Editing a nanobody against an MT-A70 family methyltransferase

A proline, set in a loop between a lysine and a tryptophan, offered its rigid, nonpolar ring to the starting nanobody in this study. It belonged to the target, an MT-A70 family methyltransferase from Actinomycetes.

Target sequence: MTKSQNNRSKREAAYPRGTRYGCILMDVPLDIGQRGPNGAERHYPLLSSARIQELPVAELAADDCALWYWVYNGAIKEGIETVEKFGFKYRSILTWIKPRLGMGGTLRQQTEHLILATRGRPALKFRSQGTWMYAPLQDHSHKPEEQFAVIERMYDGPYLEMFARRRPLSDKPWHVWGDSIDSDIVVPGFPVPSDGRHGREARHE

Starting nanobody: QLQLVESGGGLVQAGGSMRLSCAASRNIADDYVGWHRQAPGKQRELVAKIVLGGTAEADSVKGRFTISRDNTKNTVYLQMNSLKVEDTAVYYCAAQPFNSKDRYWGQGTQVTVSS

The two are predicted to dock like this:
Amino acid sequence: MTKSQNNRSKREAAYPRGTRYGCILMDVPLDIGQRGPNGAERHYPLLSSARIQELPVAELAADDCALWYWVYNGAIKEGIETVEKFGFKYRSILTWIKPRLGMGGTLRQQTEHLILATRGRPALKFRSQGTWMYAPLQDHSHKPEEQFAVIERMYDGPYLEMFARRRPLSDKPWHVWGDSIDSDIVVPGFPVPSDGRHGREARHE
Amino acid sequence: QLQLVESGGGLVQAGGSMRLSCAASRNIADDYVGWHRQAPGKQRELVAKIVLGGTAEADSVKGRFTISRDNTKNTVYLQMNSLKVEDTAVYYCAAQPFNSKDRYWGQGTQVTVSS
């Protein structure tokens, strides 16, 4: 019996599962050449804009989909270009206002931005969302949990977070994908460690 | 249509352990499955959830509760350790086919933690 012919791995079941997502959230590790004053070490690999634009976001998205794309201030232009490269139309920005002043050479960083872009005509369920959220900092540069409530009240799922570092604690159906998490999908051309996690356990026939 | 039946609740002394079971009428390996709880006068809250690649637990129970599943029995479990009086609630199992808005709930099982 060959293992490849009997493999019912997560890869076979995860992508495509017949699921095309109504919302995709991305916290990309973008490399734009920006450097902090301390040359702060990075805790994870960065990707160029060109590499990020190779992600199969259009294949993952439903025909009607809202894309939510995190950027720092210095990357807003590149972020808008990237979401448009994925086939989405830029709509707005939701700004995360942080409680403390960060680094910066001209204006000190105190905000990060969640670009909203859409494809097709996703049904907008909530029309009173403002363009900012105030939320406390968390360790390890996690984005605020409030993002999930915003996304969930505005648009239907199913939901995907790409480059996730923790699984959203939400009662809505989220899949996750990332380097440091047990991913729910396989993204062709972007392998992650959990892609091969199964297949060696010996509960075989 | 999906039916869910919770079991395993009851009375337990603070510091004790208990395992809840949620038996499903069909295979739920690909579904979103969550355990929720509702204390008297409170809103229902998510306690733990399991999806294909992993699990998540609410901060209030992290390190004490563990969700798992046995797909050969179509059953999801909630192992509750180091129980506290504030864990007293009706515990509900919920499942949702991932590509569906339809959510199915069990009828709940009471957990009472005495001091």

Every structure, and every gain, loss or tie described here, was estimated by computation rather than measured. Residues are numbered sequentially along each chain, without an antibody numbering scheme.

That proline, P173, lay against the binder's Y32 in CDR1 and its Q96 and F98 in CDR3. The binder's framework L46 and CDR2 residue K49 met the preceding stretch of target loop, from R167 to S170, while its K101 and R103 formed salt bridges with target D156 and D171, respectively. Each variant was made from the current lead, initially this starting design, and compared with it.

F98L, in CDR3, underperformed the starting design by a wide margin in silico. The phenylalanine had rested among target T19, Y21, P158, P173, W174 and H175, a patch rich in rings. With leucine, the nanobody could not be placed reliably, perhaps because a smaller side chain with no flat face filled this patch poorly. F98 was retained.

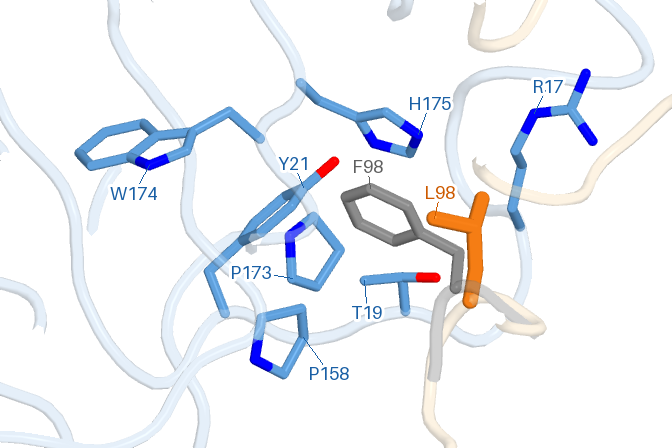
F98L is overlaid on the earlier pose near target Y21, P158, P173 and H175, with the old side chain gray, the new one orange and target residues blue. These views use one predicted model apiece and draw its polar contacts as dashes; the text goes by what most predictions agree on, which may be fewer bonds.

Y32Q, in CDR1, made the nanobody more likely to bind, by the model. Tyrosine had leaned on target D171 and P173, whereas glutamine hydrogen-bonded to the backbone of S170, D171 and K172. The pose shifted, bringing binder R103 near the like charge of target K172. A flexible amide suits exposed loop backbone, and its bonds plausibly outweighed that repulsion. This variant became the current lead.

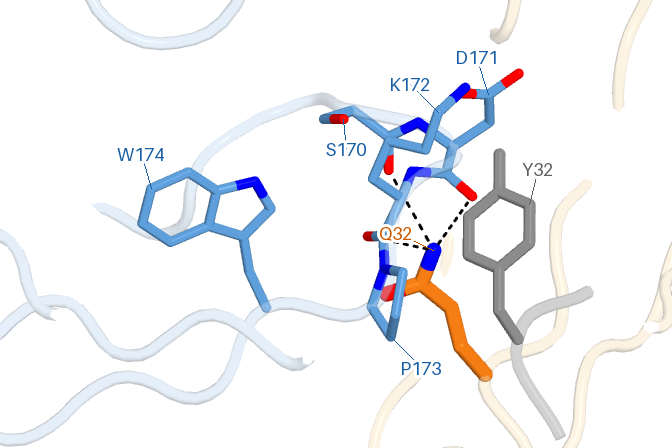
Y32Q is shown beside target S170, D171, K172 and P173.

With V51L in CDR2, the next variant outperformed the current lead in silico. Valine had touched target R167, and the longer leucine reached P173 instead. Elsewhere, binder Q32 lost its bond to target K172, binder K49 its contact with R167, and binder G53 its backbone bond to D184. Nonpolar packing against the proline may have been worth more than these losses. V51L was carried forward with Y32Q.

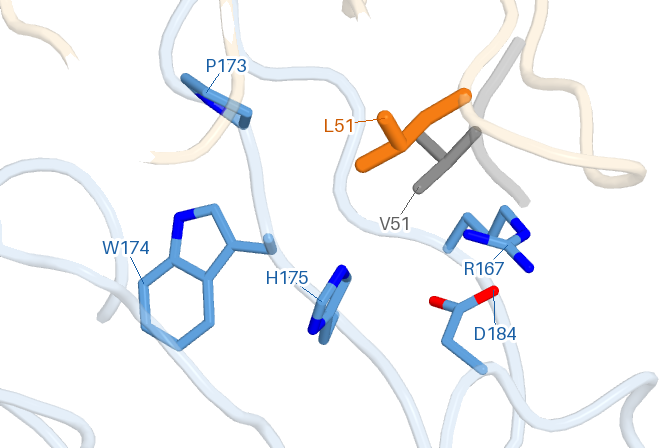
V51L is shown with target R167, P173 and W174.

F98L, tried again on this background, left the design less likely to bind, by the model. Leucine kept contact with target P158, P173 and H175 but gave up the phenylalanine's contacts with Y21 and W174. This supported the idea that leucine covered too little of the patch, and the edit was dropped.

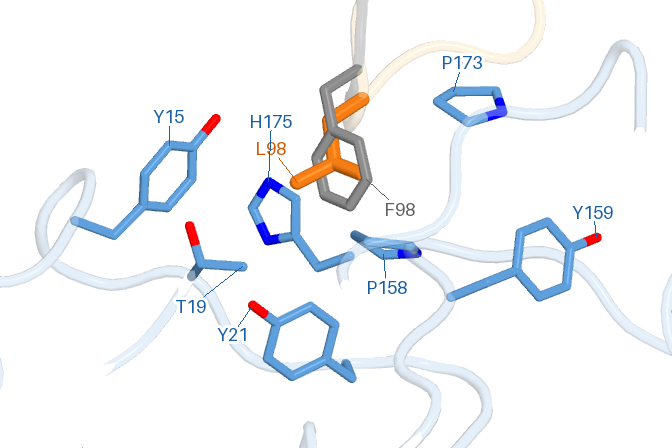
F98L is shown among target Y21, P158, P173 and H175.

Q96G, also in CDR3, underperformed heavily in silico. Glutamine had lain against target P173, and the glycine variant gave no dependable pose. Glycine removes the side chain and loosens the backbone, so it may have both cost a contact and unsettled the loop carrying binder F98. Q96 stayed.

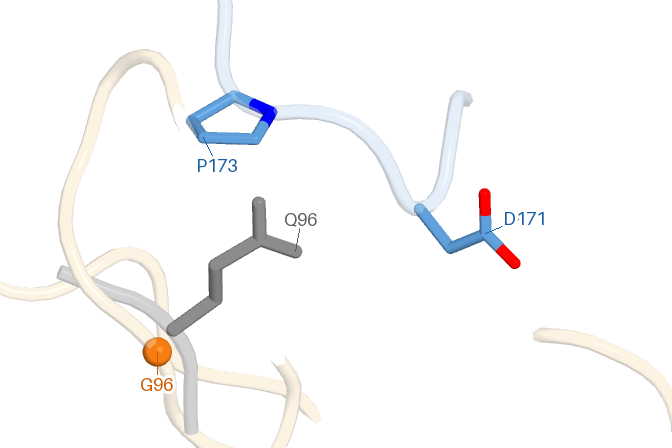
Q96G is overlaid on the earlier pose beside target D171 and P173.

By the model, F98H was far less likely to bind than the current lead. No trustworthy arrangement replaced the phenylalanine's packing with target Y21, P158 and P173 through H175. Histidine is aromatic but smaller and more polar, which suggested that a ring alone was insufficient here. The edit was discarded.

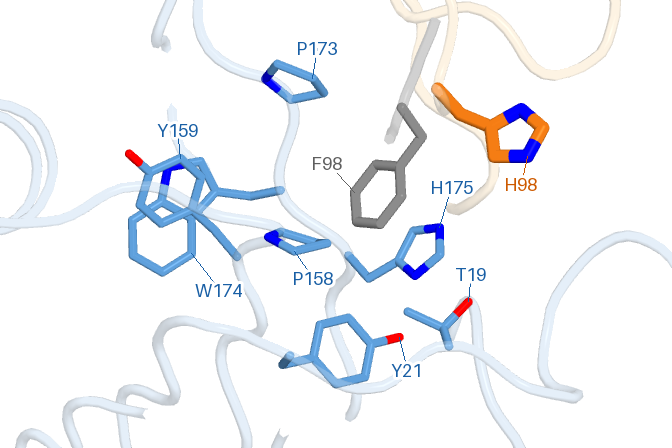
F98H is overlaid on the earlier pose among target Y21, P158, W174 and H175.

L51E/K101R, spanning CDR2 and CDR3, underperformed in silico. Glutamate traded leucine's packing on target P173 for a salt bridge with R167 and a hydrogen bond to the W174 backbone. Arginine preserved lysine's salt bridge with target D156 but not its packing. Binder Q32, K49 and G53 gained contacts, while binder L52 parted from target D184. The new polar bonds may not have repaid the cost of stripping water from charged groups, though neither edit was tested alone. The current lead stood.

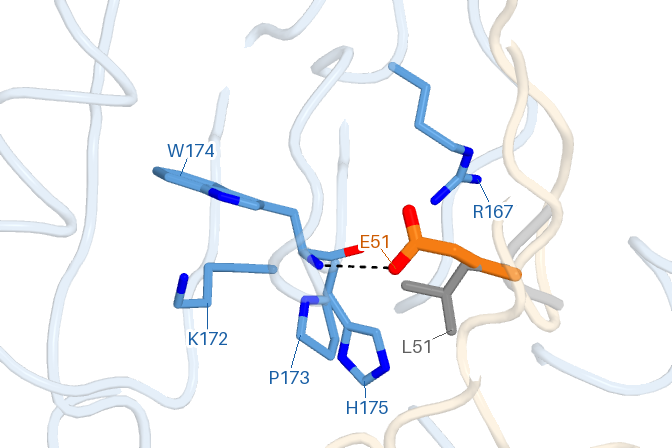
L51E is shown with target R167, P173 and W174.

D30I/A58V, in CDR1 and CDR2, made binding much less likely, by the model. Binder D30 had only grazed target Y15, as binder A58 had target L169, yet the variant had no reliable pose. Such faint contacts did not explain the result. Neither edit was kept.

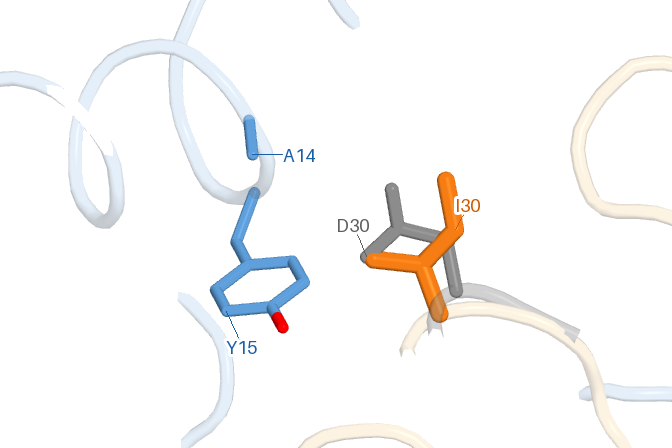
D30I is overlaid on the earlier pose near target A14 and Y15.

G53H/F98W, in CDR2 and CDR3, outperformed the current lead in silico. Glycine had made no consistent contact, whereas histidine lay against target D182 and H198 and hydrogen-bonded to the latter. Tryptophan retained target Y21, P158 and H175, added T19, and relinquished P173 and W174. Binder L46 also reached target D171, binder L52 reached H175, and the backbone of binder L51 bonded to R167. The added foothold, the broader aromatic ring or both could have helped. The pair passed together into the current lead.

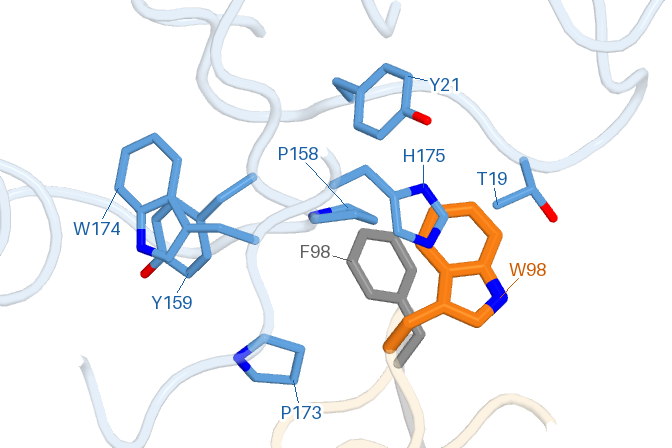
F98W is shown among target T19, Y21, P158 and H175.

H53Y/P97F, in the same two loops, underperformed sharply in silico. Histidine had engaged target D182 and H198, while the binder's proline had only brushed P173. The variant could not be positioned with confidence. Tyrosine may have fitted poorly, or losing proline may have changed the shape of CDR3, and both edits were set aside.

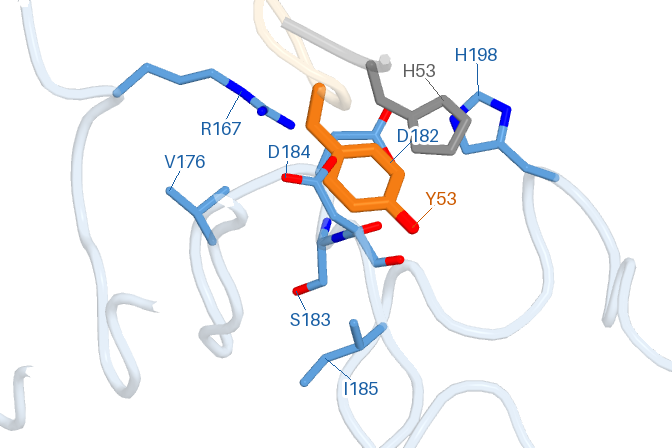
H53Y is overlaid on the earlier pose near target D182, D184 and H198.

The model found A56M, in CDR2, far less likely to bind. Alanine had sat against target L169, and methionine yielded no credible pose. A spot that suited a methyl group may have lacked room for a long side chain. Alanine remained.

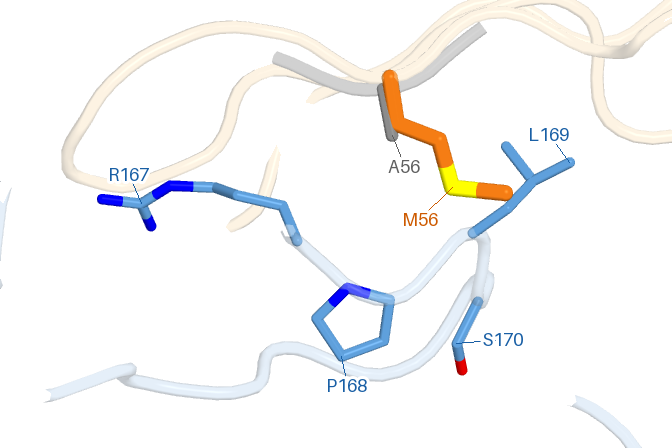
A56M is overlaid on the earlier pose beside target R167, P168 and L169.

Q32Y/H53R, in CDR1 and CDR2, greatly underperformed the current lead in silico. The restored tyrosine packed along target D171, K172 and P173 and kept a backbone bond to D171, but lacked glutamine's bond to S170. Arginine exchanged histidine's contacts with target D182 and H198 for a place against the similarly charged R197. Binder L46, L51 and A56 also lost contacts along the target loop. This variant alone could not apportion the damage, and it was not adopted.

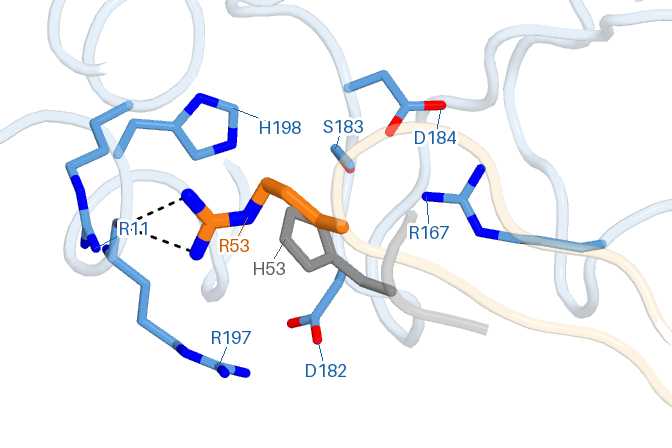
H53R is shown with target D182, R197 and H198.

H53R by itself was about as likely to bind as the current lead, by the model. Arginine touched target D182, R197 and H198, without histidine's hydrogen bond and close to the positive charges of R197 and R200. Binder L51 gained contact with target H175, so extra packing may have offset the less favorable polar chemistry. The tie pointed to Q32Y as the main liability in the preceding pair, consistent with the earlier gain from Y32Q. Histidine stayed.

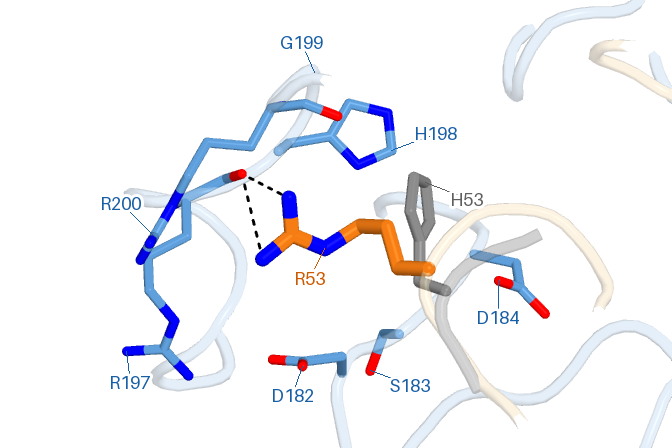
H53R is shown near target D182, R197, H198 and R200.

In silico, the CDR2 edit L51Y underperformed by a large margin. Leucine had nestled against target P173 and W174 while its backbone bonded to R167. Tyrosine left no well-defined pose, possibly because its ring or its hydroxyl could not be accommodated. The current lead was unchanged.

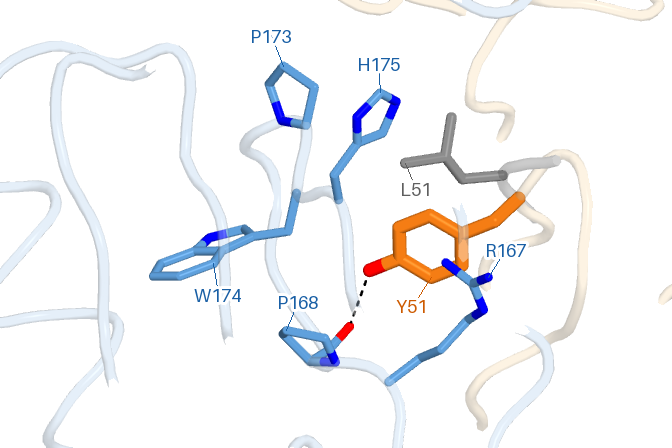
L51Y is shown with target R167, P173 and W174.

E57M/A58W, further along CDR2, was much less likely to bind, by the model, and was rejected. Both original residues had merely skimmed target L169, and the variant's placement was uncertain. Lost charge or added bulk might have mattered, but the contacts gave no clear explanation.

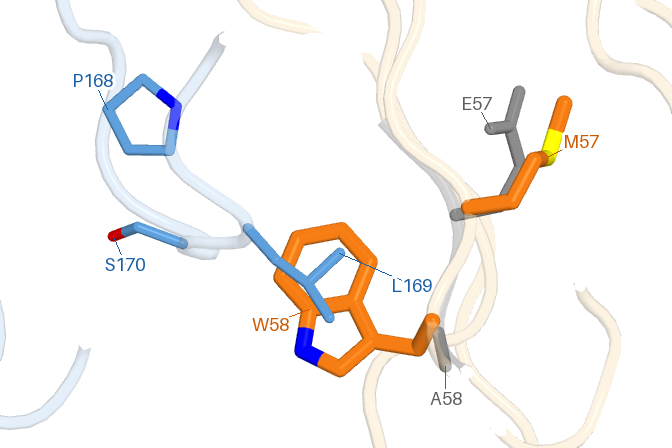
E57M/A58W is overlaid on the earlier pose near target P168, L169 and S170.

L51F underperformed the current lead severely in silico. Where leucine had fitted against target P173 and W174, phenylalanine produced no convincing pose, so leucine was kept. Because phenylalanine lacks tyrosine's hydroxyl, the bulky, rigid ring was the likelier problem in both variants.

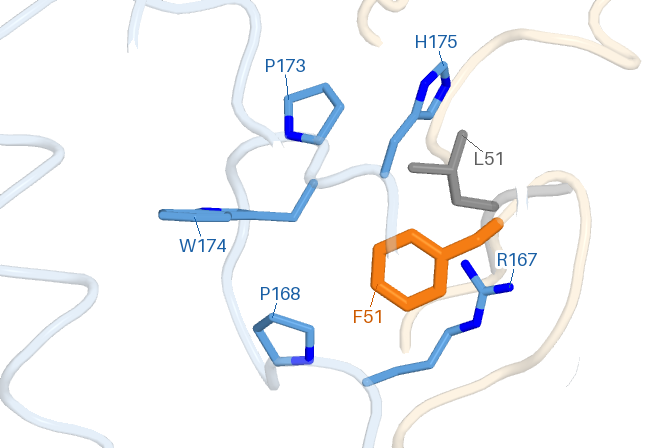
L51F is overlaid on the earlier pose beside target R167, P173 and W174.

The best design overall was Y32Q/V51L/G53H/F98W. It far outperformed the starting nanobody in silico, and its interface was predicted with confidence.

Final nanobody: QLQLVESGGGLVQAGGSMRLSCAASRNIADDQVGWHRQAPGKQRELVAKILLHGTAEADSVKGRFTISRDNTKNTVYLQMNSLKVEDTAVYYCAAQPWNSKDRYWGQGTQVTVSS

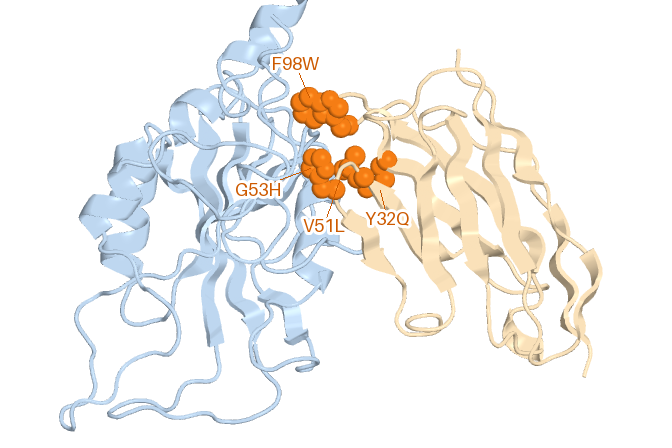
The whole final complex is shown with the target pale blue, the binder pale orange and the side chains that differ from the start as orange spheres.

For this target, the predictions favored a binder that met the loop from R167 to P173 with backbone-directed hydrogen bonds and compact packing. Binder Q32, K49 and R103 supplied those bonds, L51 and Q96 lay against the target's proline, and binder L46 and A56 covered target L169. Binder position 98 called for a large, mostly nonpolar aromatic side chain, phenylalanine or tryptophan, facing target Y21, P158 and H175. Histidine and arginine served about equally at binder position 53, near target D182 and H198, and positive side chains at binder positions 101 and 103 paired with target D156 and D171.

The predictions disfavored tyrosine at binder position 32, phenylalanine or tyrosine at 51, methionine at 56, glycine at 96, and leucine or histidine at 98. Glutamate at 51 and hydrophobic replacements at the peripheral positions 30, 57, 58 and 97 also warranted caution, although they were tried only in paired edits.